Side-chain substitutions in a minibinder against a bacterial DUF2313 domain-containing protein

A loop phenylalanine, in contact with two of the binder's helices, was the most distinctive residue of the site on this bacterial DUF2313 domain-containing protein. The binder was a 66-residue helical miniprotein. All structures were models, and the effect of each change on binding was computed rather than measured.

Target sequence, possibly a single domain: MTLSGDDGKLYYKLWFPLLDFVNERCKVNKKLTSITDAERLNPTDVKAVSDALCDNIYLIDEYLAQHKEIIEEHRAIILGWKNYVKGKFLIERHLKKGSIFISFEEEDVYQVVGINNSIEEIFLFFSIPLLVEATLYPFRDVIITDGLIMPYNVVFGGGVKTTYKDIYIEAKKTASIIKTLN

Starting binder sequence: MSEEEYQKLYEITKEAVKEAIEKGENIPEEFEKLAEEVKSSLSEPEMQKLFLELFIFAQYYKIISS

A model of the two together, with the target as the first chain:
């Protein structure tokens, strides 16, 4: 499951200029004039600026105050990113409707969709369950991740696999799978 | 594989991915083809690392280059 083609394009149209604003305000990478410089594209630099956004989430308000031309629908999307969830997750399974991310400490169960490619496609060469560091954002009525995901090289025994499977099953039974971030 | 050998392979495979994107090819299919070409040279953790890094690069390059 992914965003529609138009929504995937819209995500980056809104997200990249915000990151450029954060980079300028926080001086994360002084040599980087734009995150979208194709010749110097480096996912590590994108990750550093994205982390700075999360660490300085109030910058969303300042950004929107300086860009009054942004339409209300898009402002609501960008404001929603203040409700991000960042941390360690176990990717427990891939479903048609999205991939199941279970927060490692809190054990909250999230349904996450890809932007342009599914989470399953991104992790084509990985076995589940998979422990990752990730940032989750709301996008309208779904949860996405920015794709800046760092897997841990950890092998889980059958006990851990069974425990997290049971957490998913219970969340499904009780309709407590989190599908949006408010 | 040494860090230097890995970085050289990453740069070579990254150029192949750029070309595939510019030609409008299906990126997951190109990754499977590329994986078959390099799998005898890499351990499983090296394969995982390489293709995740390439996929992250491909996502941003596709958007920026379009």
């Amino acid at each position: 499951m992914t965003l529609s083609g138009d929504d995937g394009k819209l995500y980056y149209k809104l997200w990249f200029p915000l990151l450029d604003f954060v980079n300028e305000r926080c001086k994360v990478n002084k040599k980087l004039t734009s995150i979208t410089d194709a010749e110097r594209l480096n996912p590590t630099d994108v990750k550093a600026v994205s982390d700075a956004l999360c660490d300085n989430i109030y910058l969303i308000d300042e950004y929107l105050a300086q860009h009054k031309e942004i339409i209300e629908e898009h402002r609501a999307i960008i404001l929603g990113w203040k409700n991000y969830v960042k941390g360690k997750f176990l990717i427990e399974r891939h479903l048609k409707k999205g991939s199941i991310f279970i927060s490692f400490e809190e054990e909250d169960v999230y349904q996450v969709v890809g932007i342009n490619n599914s989470i399953e496609e991104i992790f084509l060469f990985f076995s589940i369950p998979l422990l990752v560091e990730a940032t989750l954002y709301p996008f309208r009525d779904v949860i996405i991740t920015d794709g800046l995901i760092m897997p841990y090289n950890v092998v889980f025994g059958g006990g851990v696999k069974t425990t997290y499977k049971d957490i998913y099953i219970e969340a499904k039974k009780t309709a407590s799978i989190i599908k949006t971030l408010n | 594989m040494s860090e230097e050998e890995y970085q050289k392979l990453y740069e070579i495979t990254k150029e192949a991915v750029k070309e595939a994107i510019e030609k409008g090819e299906n990126i997951p299919e190109e990754f499977e083809k590329l994986a078959e070409e390099v799998k005898s040279s890499l351990s499983e953790p090296e394969m995982q690392k390489l293709f995740l890094e390439l996929f992250i690069f491909a996502q941003y390059y596709k958007i920026i280059s379009s």

That phenylalanine, target Phe125, lay against Ala35 in the binder's second helix and Met47, Gln48 and Phe51 in its third. The third helix continued past target Asn117 and Pro43 to a hydrophobic patch around target Tyr12, Trp15, Phe16 and Leu41. Each design was made from, and compared with, the best one so far, termed the template. All substitutions were in the binder.

1. Phe57Trp and Tyr60Asp were introduced together in the third helix. Phe57 had touched target Leu41, while Tyr60 had lain against target Tyr12, Trp15, Phe16, Leu41, Val46 and Leu148 and hydrogen-bonded to the backbone of Asp146. The pair was predicted to weaken binding greatly and was discarded. No reliable binding pose emerged. A small, charged side chain probably suited the hydrophobic patch poorly, although the larger tryptophan may have contributed.

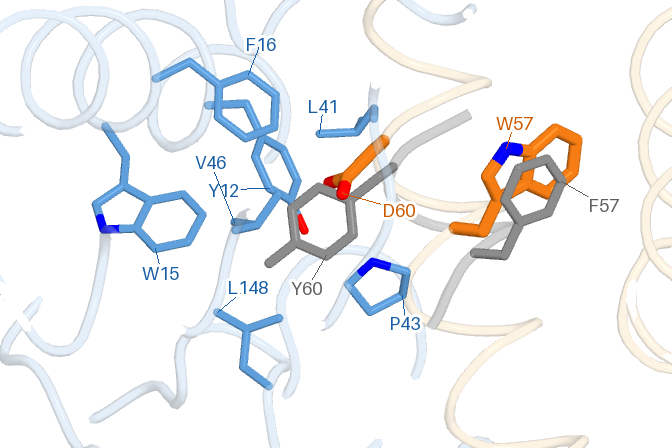
Tyr60Asp and Phe57Trp near target Tyr12, Trp15, Phe16 and Leu41, with old side chains gray, new ones orange and target residues blue. Here and below, any dashes link polar atoms that lie close in one sampled model; some don't hold up in repeat predictions, and the text doesn't count them.

2. Gln48Tyr replaced a third-helix glutamine that had hydrogen-bonded to the backbone of target Phe125 and rested on Phe125 and Phe126. The modelled interaction got weaker, and the template was kept. The binder could not be placed with confidence. A rigid ring may have been unable to reproduce the amide's bond in the space available.

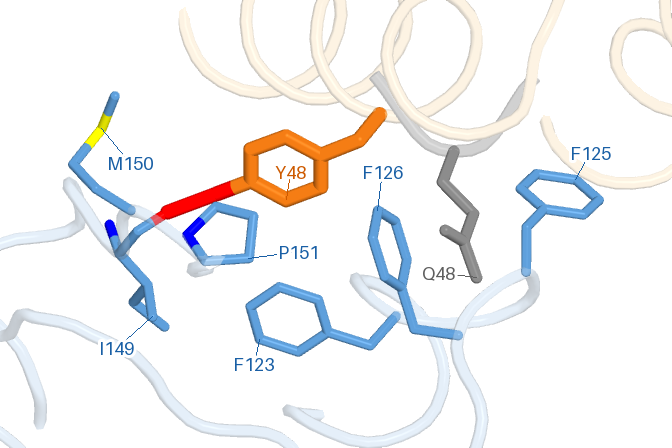
Gln48Tyr beside target Phe123, Phe125 and Phe126.

3. Gln48His, at the same hydrogen-bonding position, was combined with Leu52Phe, whose leucine had sat against target Phe123, Phe126 and Pro151. This design was inferior by the score and was dropped. Its pose was again uncertain. Loss of the glutamine or crowding by the new phenylalanine could each have been responsible.

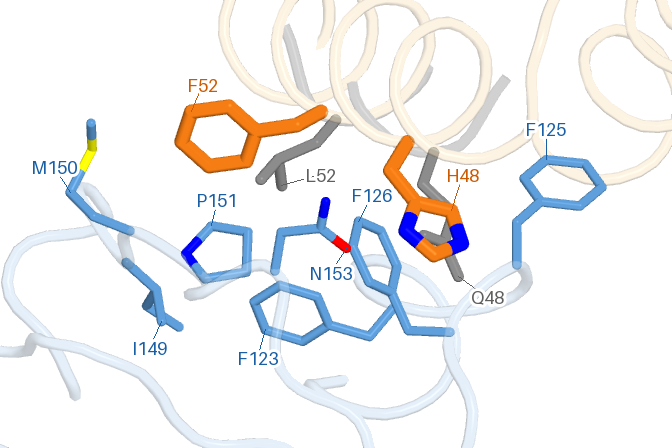
Leu52Phe and Gln48His near target Phe123, Phe125, Phe126 and Pro151.

4. Ile56Thr put a smaller, more polar residue midway along the third helix, where isoleucine had touched target Pro43. The substitution was predicted to be neutral and was not adopted. Threonine maintained the contact, perhaps because it shares isoleucine's branched shape.

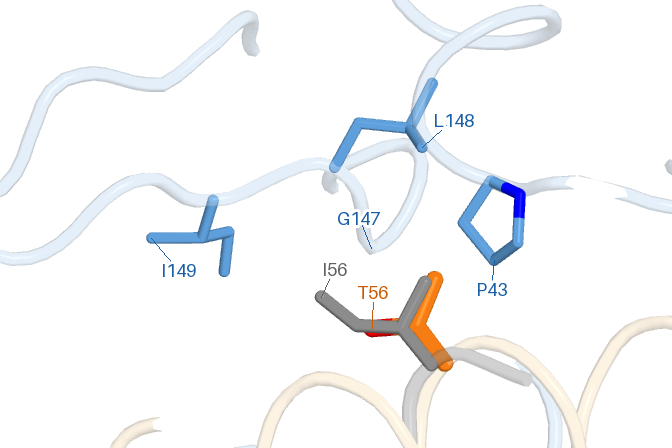
Ile56Thr near target Pro43 and Leu148.

5. Glu32Lys reversed a second-helix charge that had only grazed target Leu124, and Tyr60Phe removed the hydroxyl from the ring in the hydrophobic patch. Together they were predicted to strengthen binding, giving a new template. Phe60 retained the tyrosine's packing without the bond to target Asp146, while Lys32 made no persistent contact. That bond therefore appeared dispensable, but the gain could not be assigned to either substitution.

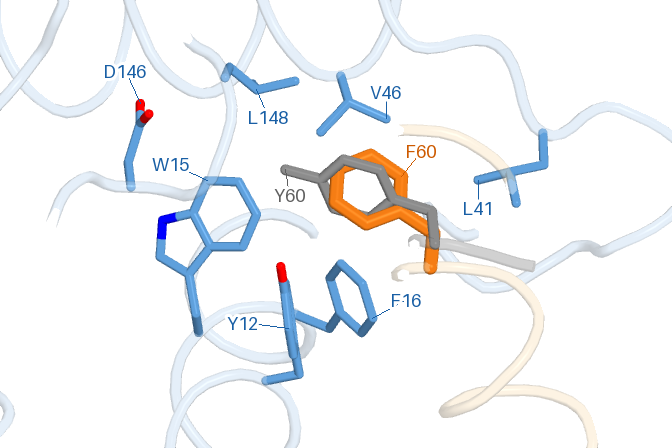
Tyr60Phe among target Tyr12, Trp15, Phe16, Leu41 and Asp146.

6. Near the end of the third helix, Ile63Tyr replaced a residue that in the current template met target Lys9, Tyr12 and Phe16. The modelled interaction became stronger, and the substitution was carried forward. Tyr63 lay against target Tyr12, Lys13 and Phe16. Its broad ring plausibly covered the aromatic residues and the lysine's hydrocarbon stem better than isoleucine had.

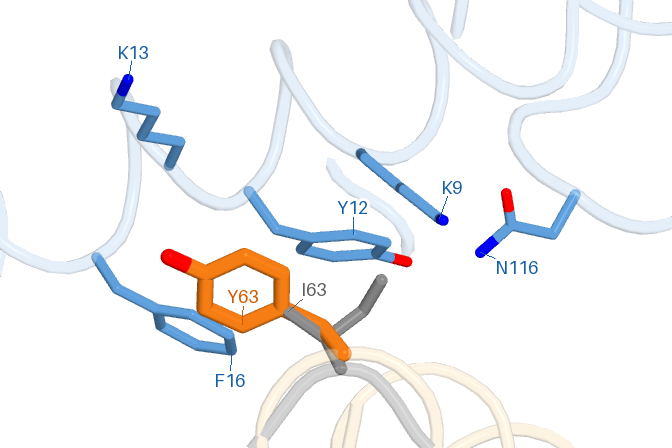
Ile63Tyr beside target Lys9, Tyr12, Lys13 and Phe16.

7. Gln59His altered the third-helix residue that had hydrogen-bonded to target Asn117. It was predicted to be strongly deleterious and was rejected. His59 touched target Tyr12 instead, and binder Leu52 lost contact with target Phe123. This distant loss suggested that accommodating the ring had shifted the helix.

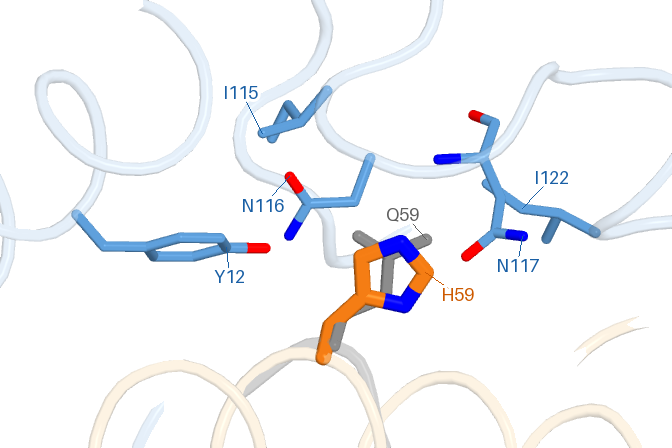
Gln59His near target Tyr12, Asn117 and Ile122.

8. Gln59Leu removed the amide that bonded to target Asn117, and Phe60Asp replaced the ring that lay in the hydrophobic patch and now also reached target Pro43. The design was far inferior by the score, leaving the template unchanged. No dependable pose was obtained. As in design 1, aspartate among nonpolar residues was the likely cause, though it was never tested alone.

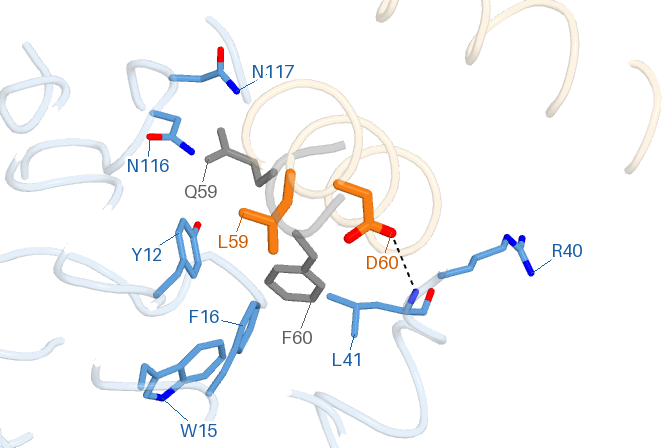
Phe60Asp and Gln59Leu near target Tyr12, Trp15, Phe16 and Asn117.

9. Ile56Thr, at the contact with target Pro43, was tried again on the template containing Lys32, Phe60 and Tyr63. This time it was predicted to be beneficial and was retained. Threonine still touched Pro43, so the contacts did not explain the gain. The difference from design 4 may have reflected the altered surroundings or variation in the calculation.

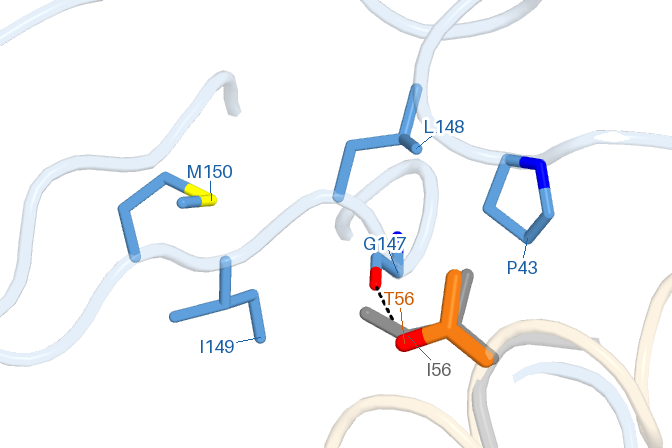
Ile56Thr beside target Pro43, Leu148 and Ile149.

10. In the first helix, Tyr10Phe took the hydroxyl from a residue that had only brushed target Pro43. Predicted binding was essentially unchanged, and the template stood. Phe10 settled against Pro43, but binder Phe60 lost that contact and binder Met47 lost target Phe125. These changes may have offset one another.

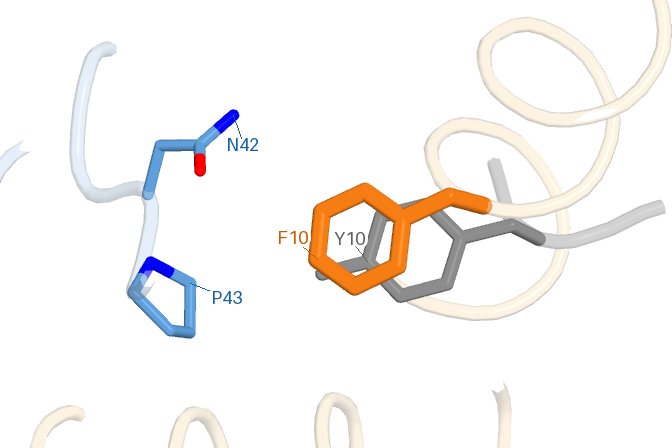
Tyr10Phe near target Asn42 and Pro43.

11. Glu53Ala shortened a third-helix residue that had no persistent contact with the target. The modelled interaction got much weaker, so glutamate was kept. Ala53 grazed target Pro43, and binder Ile64 lost contact with target Ala38. These differences hardly accounted for so large an effect; the glutamate may have supported the binder's fold or contributed favorable charge.

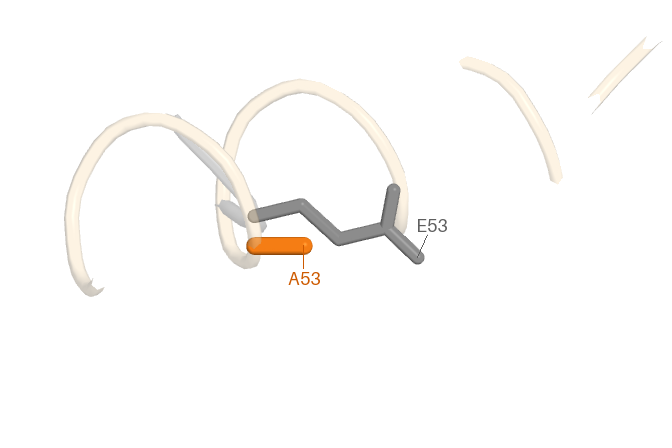
Glu53Ala, with no target residue close enough to be drawn.

12. Glu19Val exchanged a charged first-helix residue, also without lasting target contacts, for a hydrophobic one. It was predicted to be neutral and was set aside. Valine likewise stayed clear of the target, which probably explained the indifference.

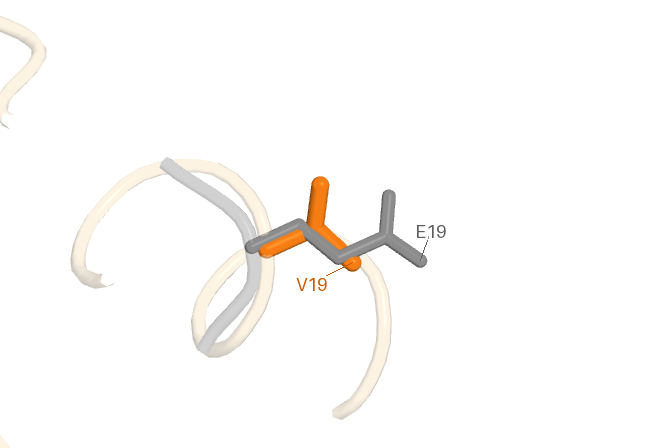
Glu19Val, with no target residue near enough to appear.

13. Pro28Val changed a second-helix residue resting on target Glu121, and Met47Leu changed a third-helix residue resting on target Phe125. The design was superior by the score and became the template. Val28 kept its contact, whereas Leu47 only skimmed Phe125. The contacts offered no clear explanation; either substitution might have improved the binder's internal packing.

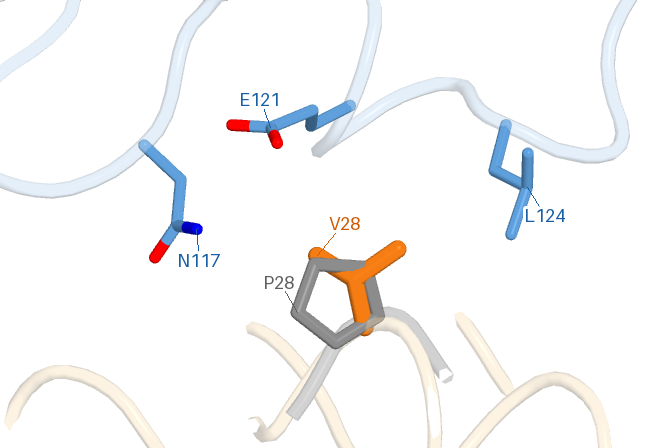
Pro28Val near target Asn117, Glu121 and Leu124.

14. Gln59Met replaced the hydrogen-bonding partner of target Asn117 with a nonpolar chain of similar length. It was predicted to preserve binding and was not taken forward. Met59 leaned on target Ile122, which may have compensated for the lost bond. Set beside the histidine result, this suggested that a flexible, unbranched shape mattered more here than the bond itself.

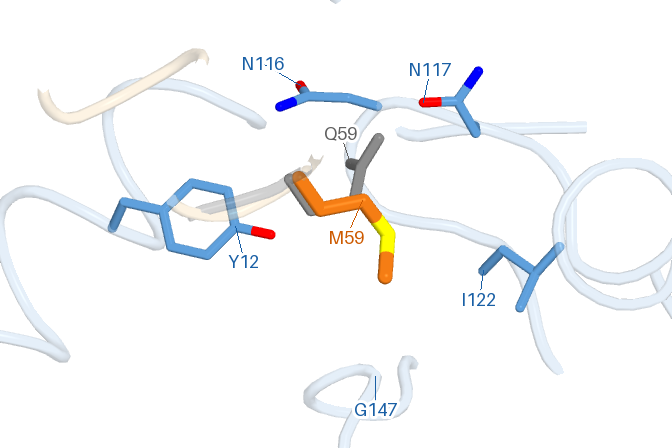
Gln59Met near target Tyr12, Asn117 and Ile122.

15. Early in the third helix, Pro45Gln replaced a residue in marginal contact with target Asn153. The modelled interaction was about as strong as before, and proline remained. Gln45 both touched and hydrogen-bonded to Asn153. Such a peripheral bond may gain little over the bonds that both amides can make with water.

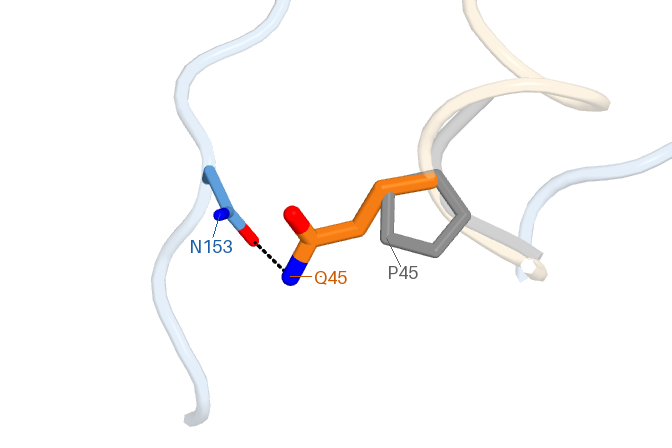
Pro45Gln beside target Asn153.

16. Leu42Ile altered a loop residue preceding the third helix that had no regular target contact. The design was equivalent by the score and was not adopted. Ile42 also stayed off the target, and although binder Leu47 regained its packing on target Phe125, this brought no evident benefit.

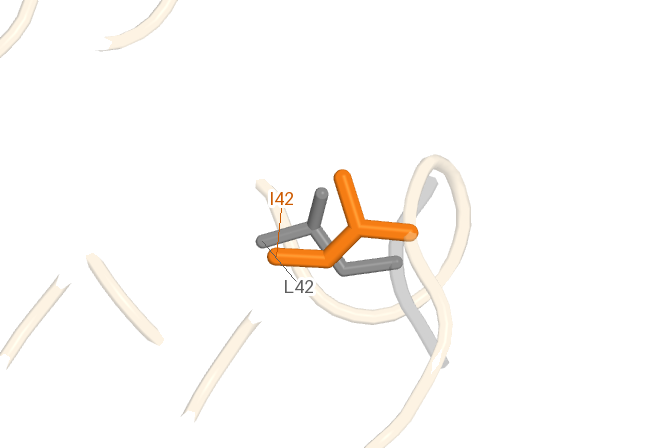
Leu42Ile, with no target residue within drawing range.

The best design overall was design 13, which carried Pro28Val, Glu32Lys, Met47Leu, Ile56Thr, Tyr60Phe and Ile63Tyr. It was predicted to bind far more strongly than the starting design, with a confidently modelled interface.

Final binder sequence: MSEEEYQKLYEITKEAVKEAIEKGENIVEEFKKLAEEVKSSLSEPELQKLFLELFTFAQFYKYISS

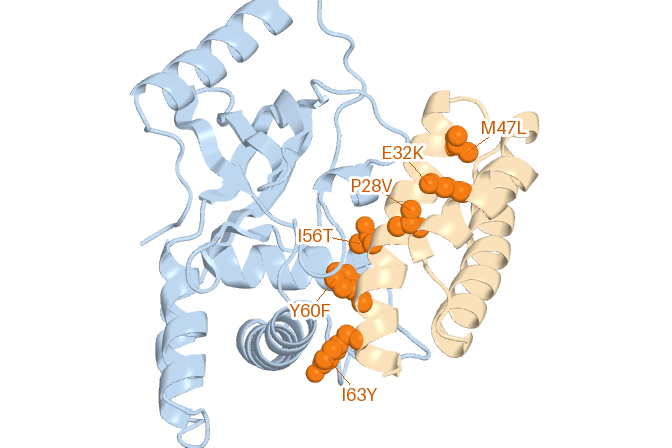
The final complex, with the target pale blue, the binder pale orange and side chains differing from the start shown as orange spheres.

The predictions favored a binder whose third helix spanned two hydrophobic regions of the target. At one, binder Phe60 lay against target Tyr12, Trp15, Phe16 and their neighbors, and Tyr63 extended the aromatic cover toward Lys13. Binder Phe57, Tyr61 and Ile64 supplied hydrophobic surface for target Leu41. At the other, binder Ala35, Gln48 and Phe51 surrounded target Phe125, with Gln48 bonding to its backbone and Leu52 resting on target Phe123, Phe126 and Pro151. Between these regions, binder Phe55 met target Asn117, Glu121 and Ile122, while Val28 and Lys32 touched target Glu121 and Leu124 from the second helix. Several of these positions were never varied alone, so their preferences remained inferred from contacts.

The calculations thus favored aromatic rings at binder positions 60 and 63, glutamine at 48, flexible glutamine or methionine at 59, and, in the later template, threonine at 56. They argued against rings at 48, histidine at 59 and, on the evidence of paired substitutions, aspartate at 60. They also favored keeping Glu53, despite its lack of a lasting target contact, whereas an added peripheral hydrogen bond brought no predicted gain.